User: The target is a hemerythrin-like domain-containing protein from Flexivirga.

Target sequence: MDQKNIDDVPTAIEIVGAVTAQHGMIRAAFHAAKTGSEKDQEVATERLLRLLAMHEAAEQLTVHPSLAHAGGGPVGVGDDRMAEERQTVQLIERLQELDHGSYEYNMQLALLEEAVTHHATAEESSELPLFGELGATERMRIGQALHAVATAVEGECPIEYGTFSTMVRDSTTWLAG

Starting minibinder: MSEEERLYRAGLEVIEEMERRGASKFVITILRAALEQSYREGEEAIVLAAYRIIKKMFEDFLR

A model of the two together, with the target as the first chain:
């Protein structure tokens, strides 16, 4: 399966829908990590963090530079989103230090979910409307990255579990290659 | 049949119809992945949200 190969340049509407759908995949992964009744919380958290790392890498590599270049949004919108992403990294790194199932772990997971949900909502309201200003090359790059993430989640994920920063770096290398 | 399963099957039917009508590999792959993960790892509200995204994408595709 060619994880990055797509046939046609995605439209702006298709990319908006794809980002929104992938945010939904992240919501499902959070649910699994929180409930764990039939699923190992450790395994569910590893799946969540790999998905977050790949999705973050895709946005950092494609979406944020493309929108910064296009220049159509309110002043500071891109900077706010990147600040949120940096905060999210710190929350994840703290989570990875905690014992699964502990009170502190569950509280940190809830804080992470709130931060990720806020970031996704802000992105959907402030950045995705700007996708109509992107050229075909930018749309293809975004589409290829999002398609690769979705394919990896369905099949063999190329990203080995590790510290979050390592997984983001590995994901960026994988998506750039 | 649970409501989660009904929504999942309804979402699959929409995706399959989009595929029959020539929707791109990009759209089909992402919507299928979102629906599958929502059903396996989520709850009714999450599956419903995925279904709504699928339906909106289909409506946009038809325009």
């Amino acid at each position: 399966m060619d994880q990055k190969n797509i046939d046609d340049v995605p439209t702006a509407i298709e990319i908006v829908g794809a980002v929104t759908a992938q945010h939904g995949m992240i919501r499902a992964a959070f649910h699994a990590a929180k409930t764990g009744s039939e699923k190992d919380q450790e395994v569910a958290t590893e799946r969540l963090l790999r998905l977050l790392a790949m999705h973050e890498a895709a946005e950092q590599l494609t979406v944020h530079p493309s929108l910064a270049h296009a220049g159509g949004g309110p002043v500071g919108v891109g900077d706010d989103r990147m600040a949120e992403e940096r905060q999210t990294v710190q929350l994840i790194e703290r989570l990875q230090e905690l014992d699964h199932g502990s009170y502190e772990y569950n509280m940190q997971l809830a804080l992470l979910e709130e931060a990720v949900t806020h970031h996704a909502t802000a992105e959907e309201s402030s950045e995705l409307p700007l996708f109509g200003e992107l050229g075909a090359t930018e749309r293809m790059r975004i589409g290829q990255a999002l398609h690769a993430v979705a394919t990896a989640v369905e099949g063999e994920c190329p990203i080995e579990y590790g510290t979050f920063s390592t997984m983001v770096r590995d994901s960026t290398t994988w998506l750039a290659g | 049949m649970s409501e989660e399963e009904r929504l999942y099957r309804a979402g699959l039917e929409v995706i399959e119809e989009m595929e029959r009508r020539g929707a791109s590999k990009f759209v089909i792959t992402i919507l299928r992945a979102a629906l599958e993960q929502s059903y396996r790892e989520g709850e009714e509200a999450i599956v419903l949200a995925a279904y709504r995204i699928i339906k909106k994408m289909f409506e946009d595709f038809l325009r």

All structures and binding effects here are computed by a prediction model, not measured in a laboratory.

The first round is V27->E. The binder's V27, in helix 2, rests against target E14. What happens?

Advisor: Predicted affinity decreases. The binder docks differently, with its E27 just grazing target Q87. Placing one carboxylate beside another probably makes the original position unfavorable.

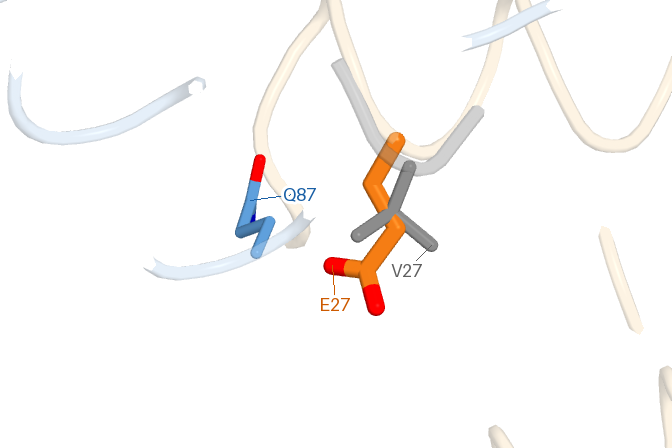
V27->E near target Q87, with the old binder laid onto the new pose (old side chain gray, new orange, target residues blue). Each close-up shows one of several predicted models, with close polar atoms joined by dashes; the text goes by what most predictions agree on, which may be fewer bonds.

User: Next come F26->L, T29->F, A33->I and M57->N. On the target, F26 touches I6, P10, E14, A18, G143 and H147; T29 hydrogen-bonds to H147; A33 meets M25, A150 and E154; and M57, in helix 3, meets E14 and G17.

Advisor: The predicted loss is large, and the model cannot place the binder reliably. Larger side chains at 29 and 33 may crowd helix 2, but no edit can be singled out.

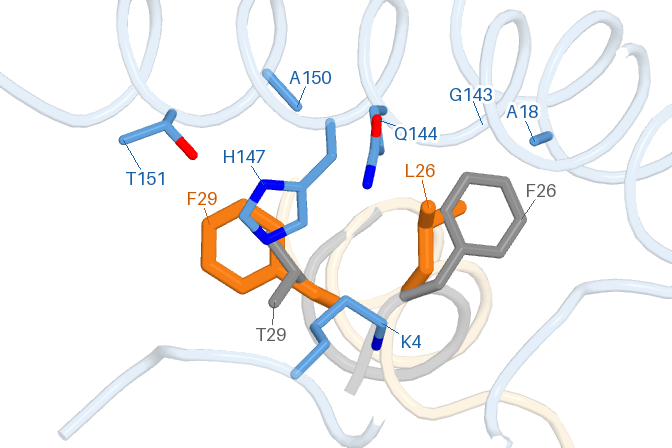
F26->L and T29->F, with target A18, G143, H147 and A150.

User: What about T29->I, S38->N, E41->A and E43->K? Besides T29's bond to target H147, S38 skims target G24 and A28. E41 touches target A28 and A32 and forms a salt bridge with R47, while the loop residue E43 lies against target H31.

Advisor: This set is expected to reduce affinity sharply. The binder relocates: its I29 brushes target H118, N38 meets target M107, and A41 and K43 find no lasting partner. Losing the hydrogen bond and salt bridge together may unseat it.

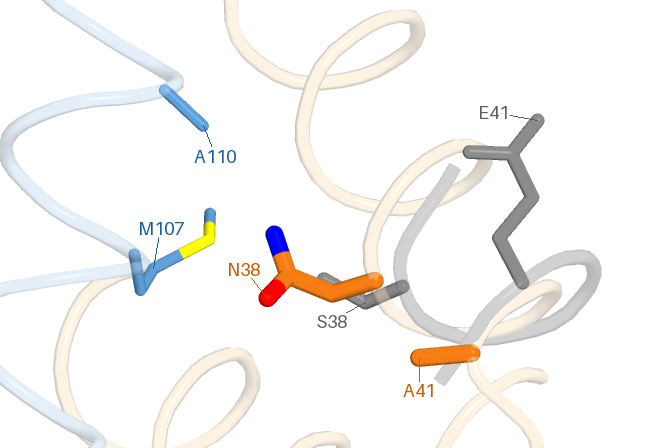
E41->A and S38->N with target M107 and A110, the old binder laid onto the new pose.

User: And R32->K with E41->Q? The binder's R32 only just reaches target E154, and E41 pairs with target R47.

Advisor: Predicted affinity falls steeply. The binder's K32 makes no stable contact. Q41 stays against target A28 and A32 and hydrogen-bonds to H31, but cannot form the salt bridge. That missing charge is a plausible cause, though the edits are not separated.

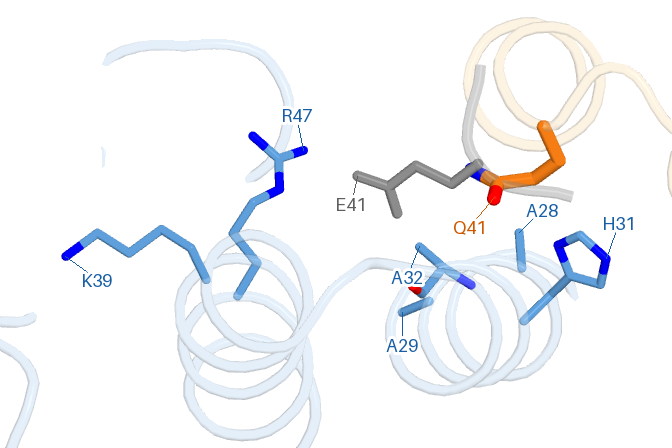
E41->Q, with target A28, H31, A32 and R47.

User: How does K25->Q fare? The binder's K25, near the start of helix 2, lightly touches target N5, D7 and H147.

Advisor: It is predicted to be deleterious. Q25 lies against target K4, and the binder's F26 slips off target E14 and A18. A positive charge may suit this spot near the acidic target D7.

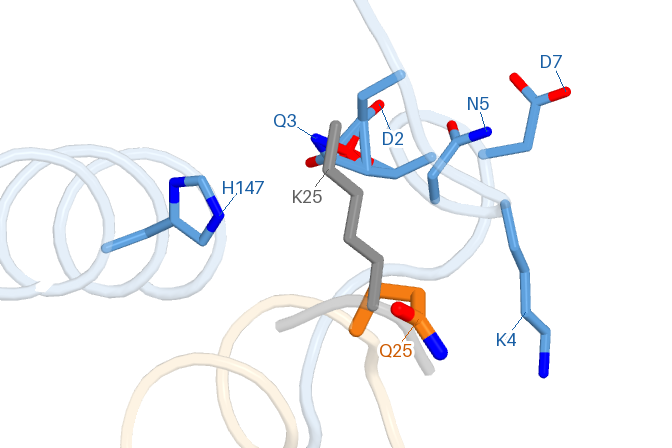
K25->Q, with target K4, N5, D7 and H147.

User: A33->G removes the methyl group that sits against target M25, A150 and E154. What follows?

Advisor: A large predicted loss. G33 has only a backbone hydrogen bond to target E154. The methyl probably fills a small hollow, and glycine also tends to destabilize helices.

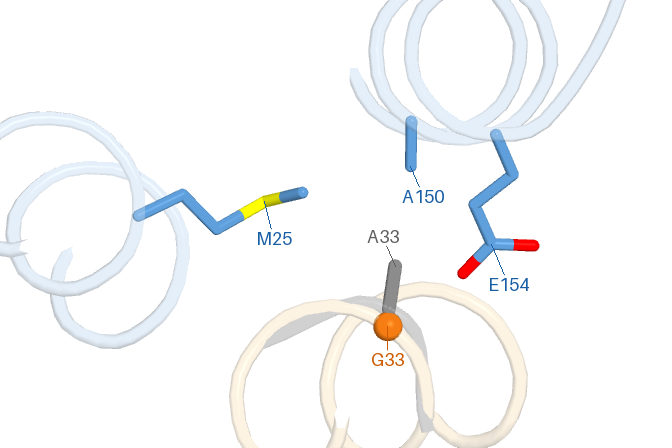
A33->G, with target M25, A150 and E154.

User: What about E43->Q, at the loop position touching target H31?

Advisor: The binder is much less likely to bind, by the model. Q43 keeps that contact and even hydrogen-bonds to target H31, so the local contacts do not explain the result. The negative charge may matter.

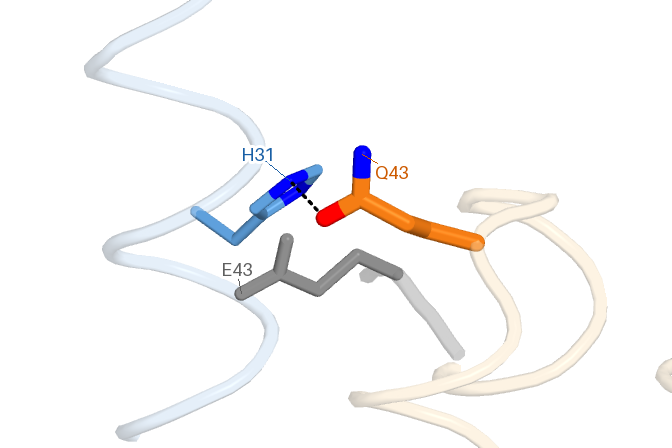
E43->Q beside target H31.

User: Next is Q37->A. The binder's Q37, in helix 2, lies along target M25 and hydrogen-bonds to its backbone.

Advisor: Predicted affinity decreases greatly. A37 only grazes target M25, A28 and E154, so it seems too short to fill this space.

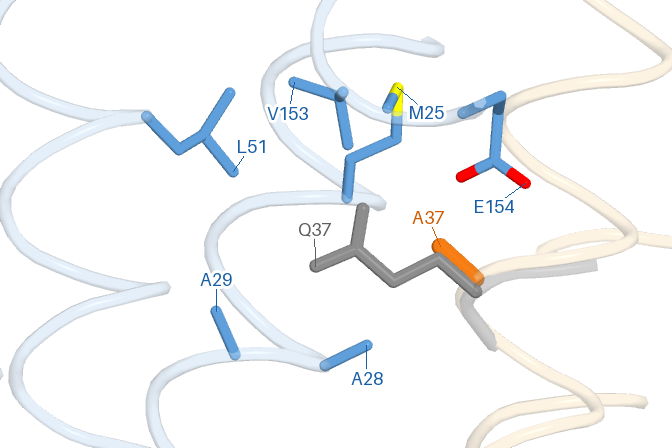
Q37->A, with target M25, A28 and E154.

User: And V27->P, replacing the valine beside target E14?

Advisor: The model predicts a severe loss and finds no dependable binding arrangement. Proline lacks a backbone amide hydrogen and restricts the chain, so it may distort this end of helix 2.

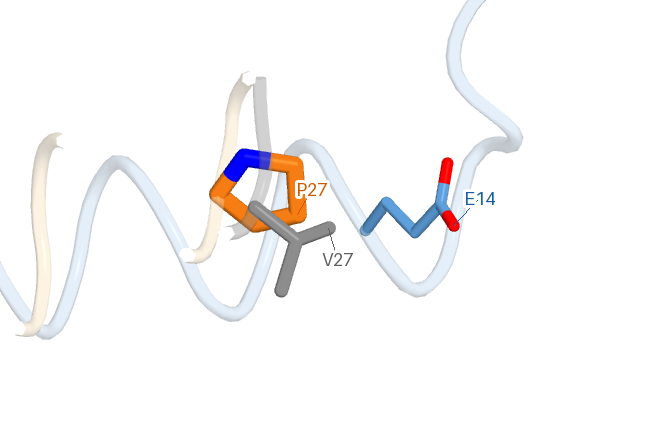
V27->P near target E14, with the variant laid onto the earlier pose.

User: What does E43->I do, at the glutamate against target H31?

Advisor: It is predicted to be strongly deleterious. I43 still touches target H31, but the binder's E41 loses its salt bridge to target R47. Polar and hydrophobic replacements both fare badly, suggesting that the acid itself is useful.

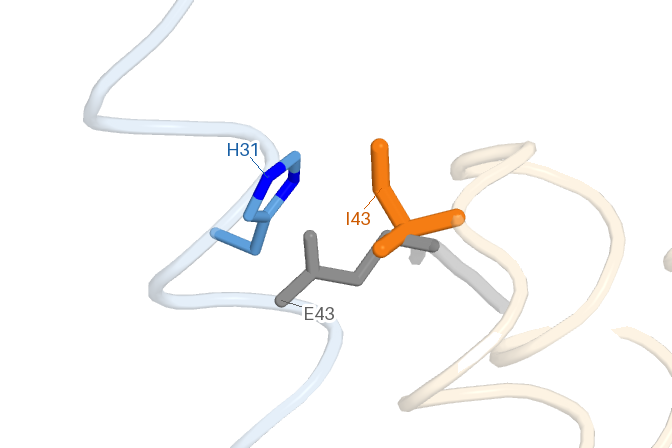
E43->I beside target H31.

User: How about Q37->M, replacing the glutamine that touches and hydrogen-bonds to target M25?

Advisor: Predicted affinity increases, and this becomes the baseline. M37 gives up the hydrogen bond but contacts target M25, A29 and L51. Given the alanine result, this nonpolar patch seems to reward a long, hydrophobic side chain.

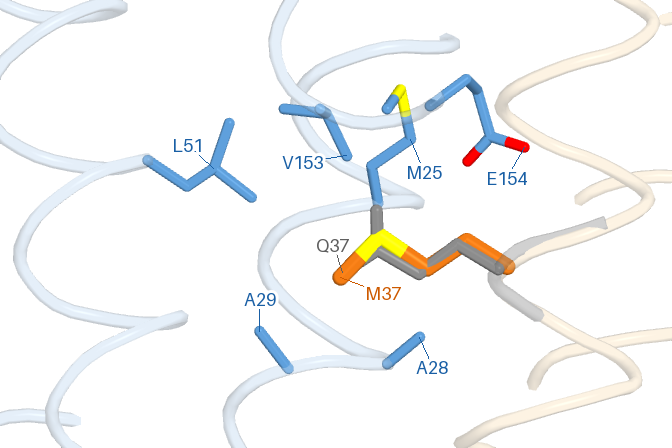
Q37->M, with target M25, A29 and L51.

User: Now V27->F and I30->R. V27 touches target E14, and I30, in helix 2, sits against target A18, L146 and H147.

Advisor: The pair brings a large predicted loss, with no trustworthy placement of the binder. Both replacements are bulky, and arginine would push a charge into a mostly nonpolar site. Either could be responsible.

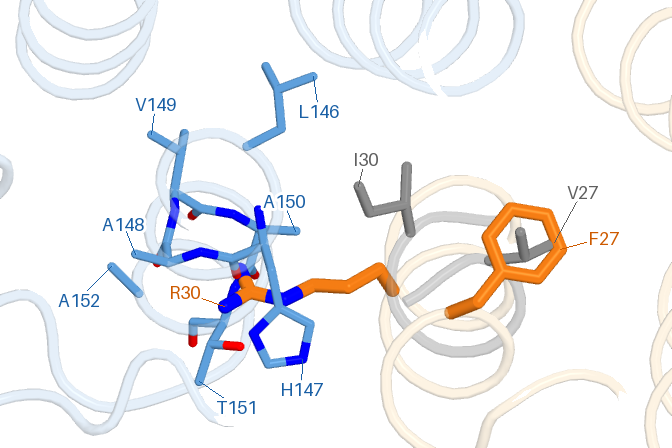
I30->R and V27->F near target L146, H147 and A150, with the variant laid onto the earlier pose.

User: What of S38->F? The binder's serine skims target G24 and A28.

Advisor: It is expected to reduce affinity greatly. F38 presses against both residues, but the binder shifts and its F26 leaves target I6, E14 and A18. The ring probably wedges the closely spaced helices apart.

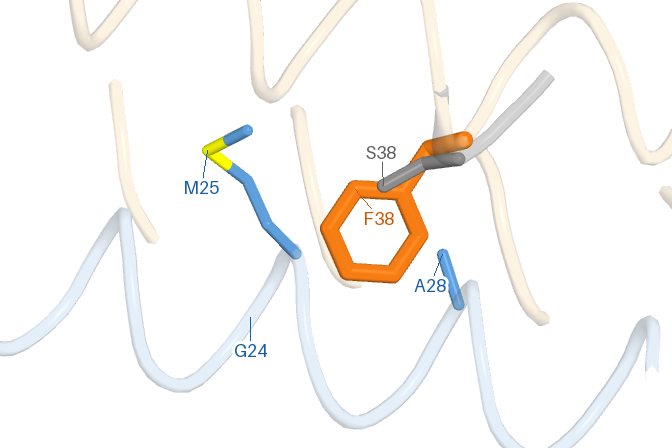
S38->F, with target G24, M25 and A28.

User: Next are K25->T, I30->L, E43->I and M57->H. In the baseline, K25 hydrogen-bonds to the backbone of target N5. I30 meets target A18, L146 and H147, E43 meets target H31, and M57 meets target E14 and G17.

Advisor: Binding is far less likely, by the model, and the docking is uncertain. E43->I gives a large predicted loss on its own, so this says little about the other edits.

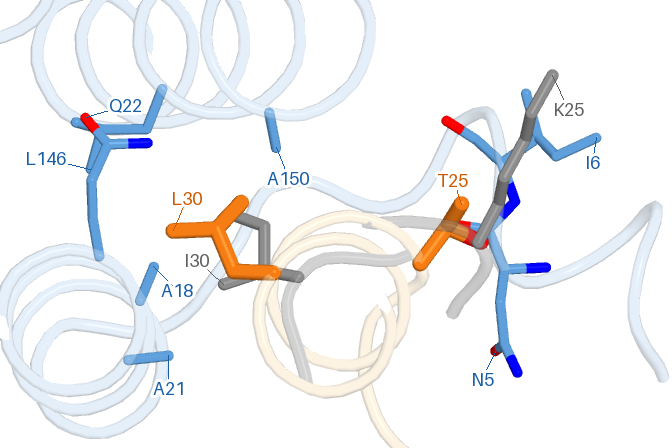
I30->L and K25->T, with target N5, A18, Q22 and L146.

User: And E36->R with M57->L? The binder's E36, in helix 2, is at the edge of target E154, and M57 touches target E14 and G17.

Advisor: This is a predicted gain, and both edits enter the baseline. R36 forms a salt bridge with target E154, while L57 settles against target I13 and G17. Turning repulsion into attraction is a likely reason, although leucine's hydrophobic contact may contribute too.

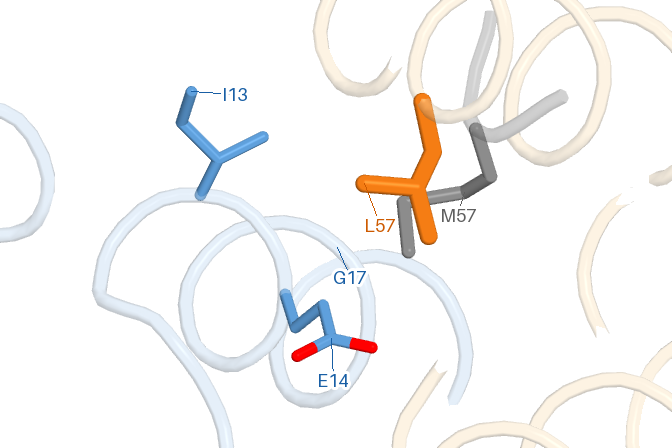
M57->L, with target I13, E14 and G17.

User: What about K25->R, F26->M, I30->N and I53->A? K25 now brushes target D8, and F26 lies against target M140, G143, Q144 and H147. I30 touches target A18, L146 and H147, and I53, in helix 3, touches target T20 and A21.

Advisor: Together they are predicted to be beneficial, and all are carried forward. The binder's R25 rests on target H147, and M26 reaches target P10, E14, I15, A18, G143 and H147. N30 touches target A18 and A150 and hydrogen-bonds to target Q22 and the backbone of L146. A53 has no lasting contact.

Flexible methionine may fit between the target's helices better than a rigid ring, and asparagine appears to find polar partners in an otherwise nonpolar site. The credit cannot be divided among the edits.

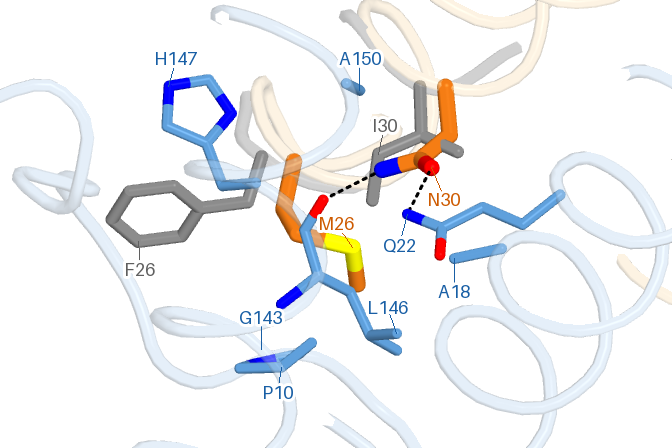
F26->M and I30->N, with target P10, A18, Q22, L146 and H147.

User: Then R25->K and A33->V? The binder's R25 touches target H147, and A33 touches target M25 and E154.

Advisor: The pair is predicted to be neutral, so the baseline stays. K25 keeps the contact with target H147. V33 adds target A150 and V153, while the binder's M37 trades target L51 for V153. There seems to be room for valine, without a clear advantage.

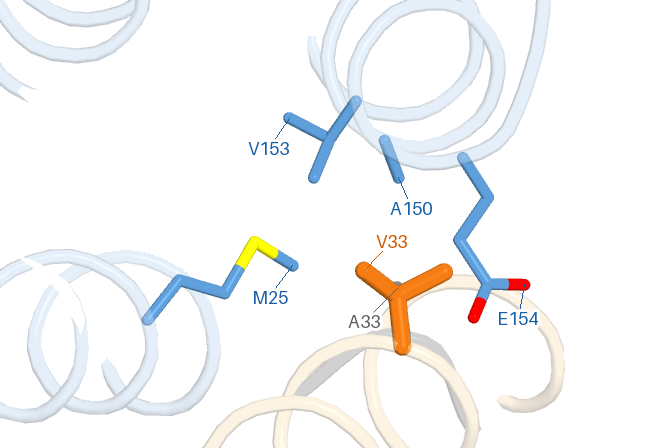
A33->V, with target M25, A150, V153 and E154.

User: How do A23->V, M26->I, T29->S and E41->N fare? A23, in a loop, grazes target E14, and M26 spans the site from target P10 to H147. T29 touches target H147 and A150, and E41 pairs with target R47.

Advisor: Predicted affinity decreases. V23 still only grazes target E14, and I26 no longer reaches target E14, I15 or A18. S29 hydrogen-bonds to target H147 but leaves A150. N41 hydrogen-bonds to the backbone of target A28, without the salt bridge. Shorter reach and lost charge may both contribute.

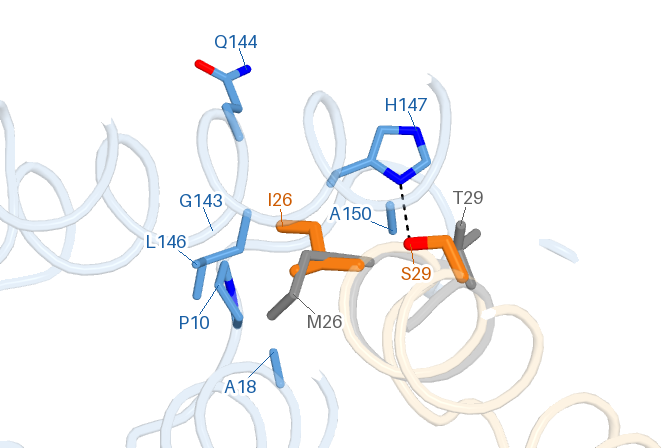
M26->I and T29->S, with target P10, A18, H147 and A150.

User: And G22->K? This loop glycine of the binder makes only slight contact with target E14.

Advisor: Predicted affinity is essentially unchanged, and the edit is not kept. The lysine finds no steady partner on the target, so it probably faces solvent.

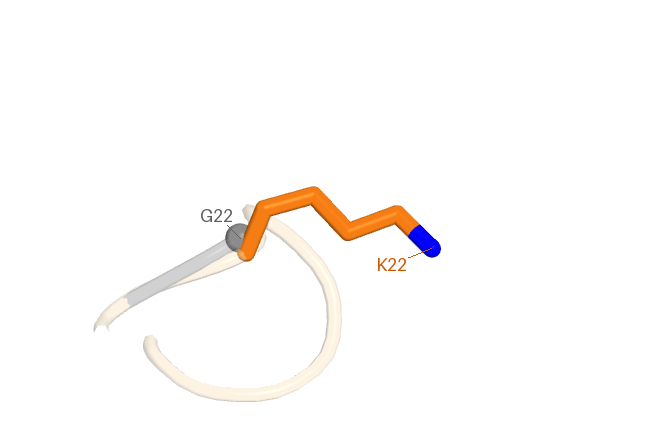
G22->K, with no target residue close enough to be drawn.

User: Which design comes out best, and what does this target want?

Advisor: The best design carries K25->R, F26->M, I30->N, E36->R, Q37->M, I53->A and M57->L. Its predicted binding is far better than the starting design's, and its interface is modelled with confidence.

Final sequence: MSEEERLYRAGLEVIEEMERRGASRMVITNLRAALRMSYREGEEAIVLAAYRAIKKLFEDFLR

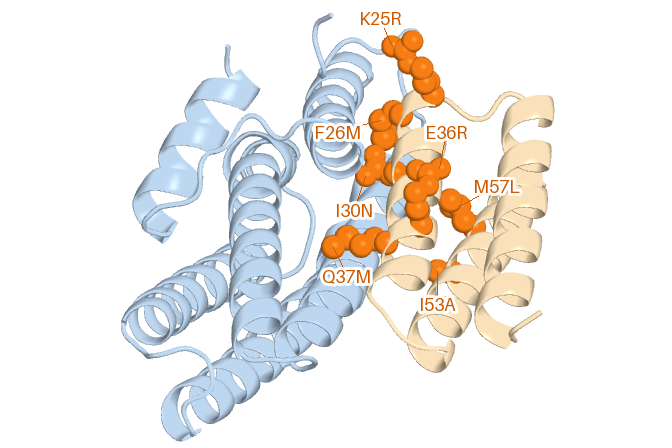
The whole final complex, with the target pale blue, the binder pale orange and the side chains that differ from the start as orange spheres.

The predictions favor a binder whose helix 2 carries most of the interface. The clearest single-edit evidence supports a long hydrophobic side chain at binder position 37, against target M25, A29 and L51, and a small one at 33, though not glycine. It also supports valine at 27, a small residue at 38, a positive charge at 25 and glutamate at 43, beside target H31.

Combined edits suggest, less firmly, methionine at binder position 26 to reach target I15 and A18, asparagine at 30 to hydrogen-bond with target Q22 and L146, and leucine at 57 against target I13. They also point to charge pairing, with binder R36 facing target E154 and binder E41 facing target R47.

The predictions argue against an acid or proline at binder position 27, a bulky ring at 38, trimming 33 or 37, and removing the negative charge at 43 or, probably, 41.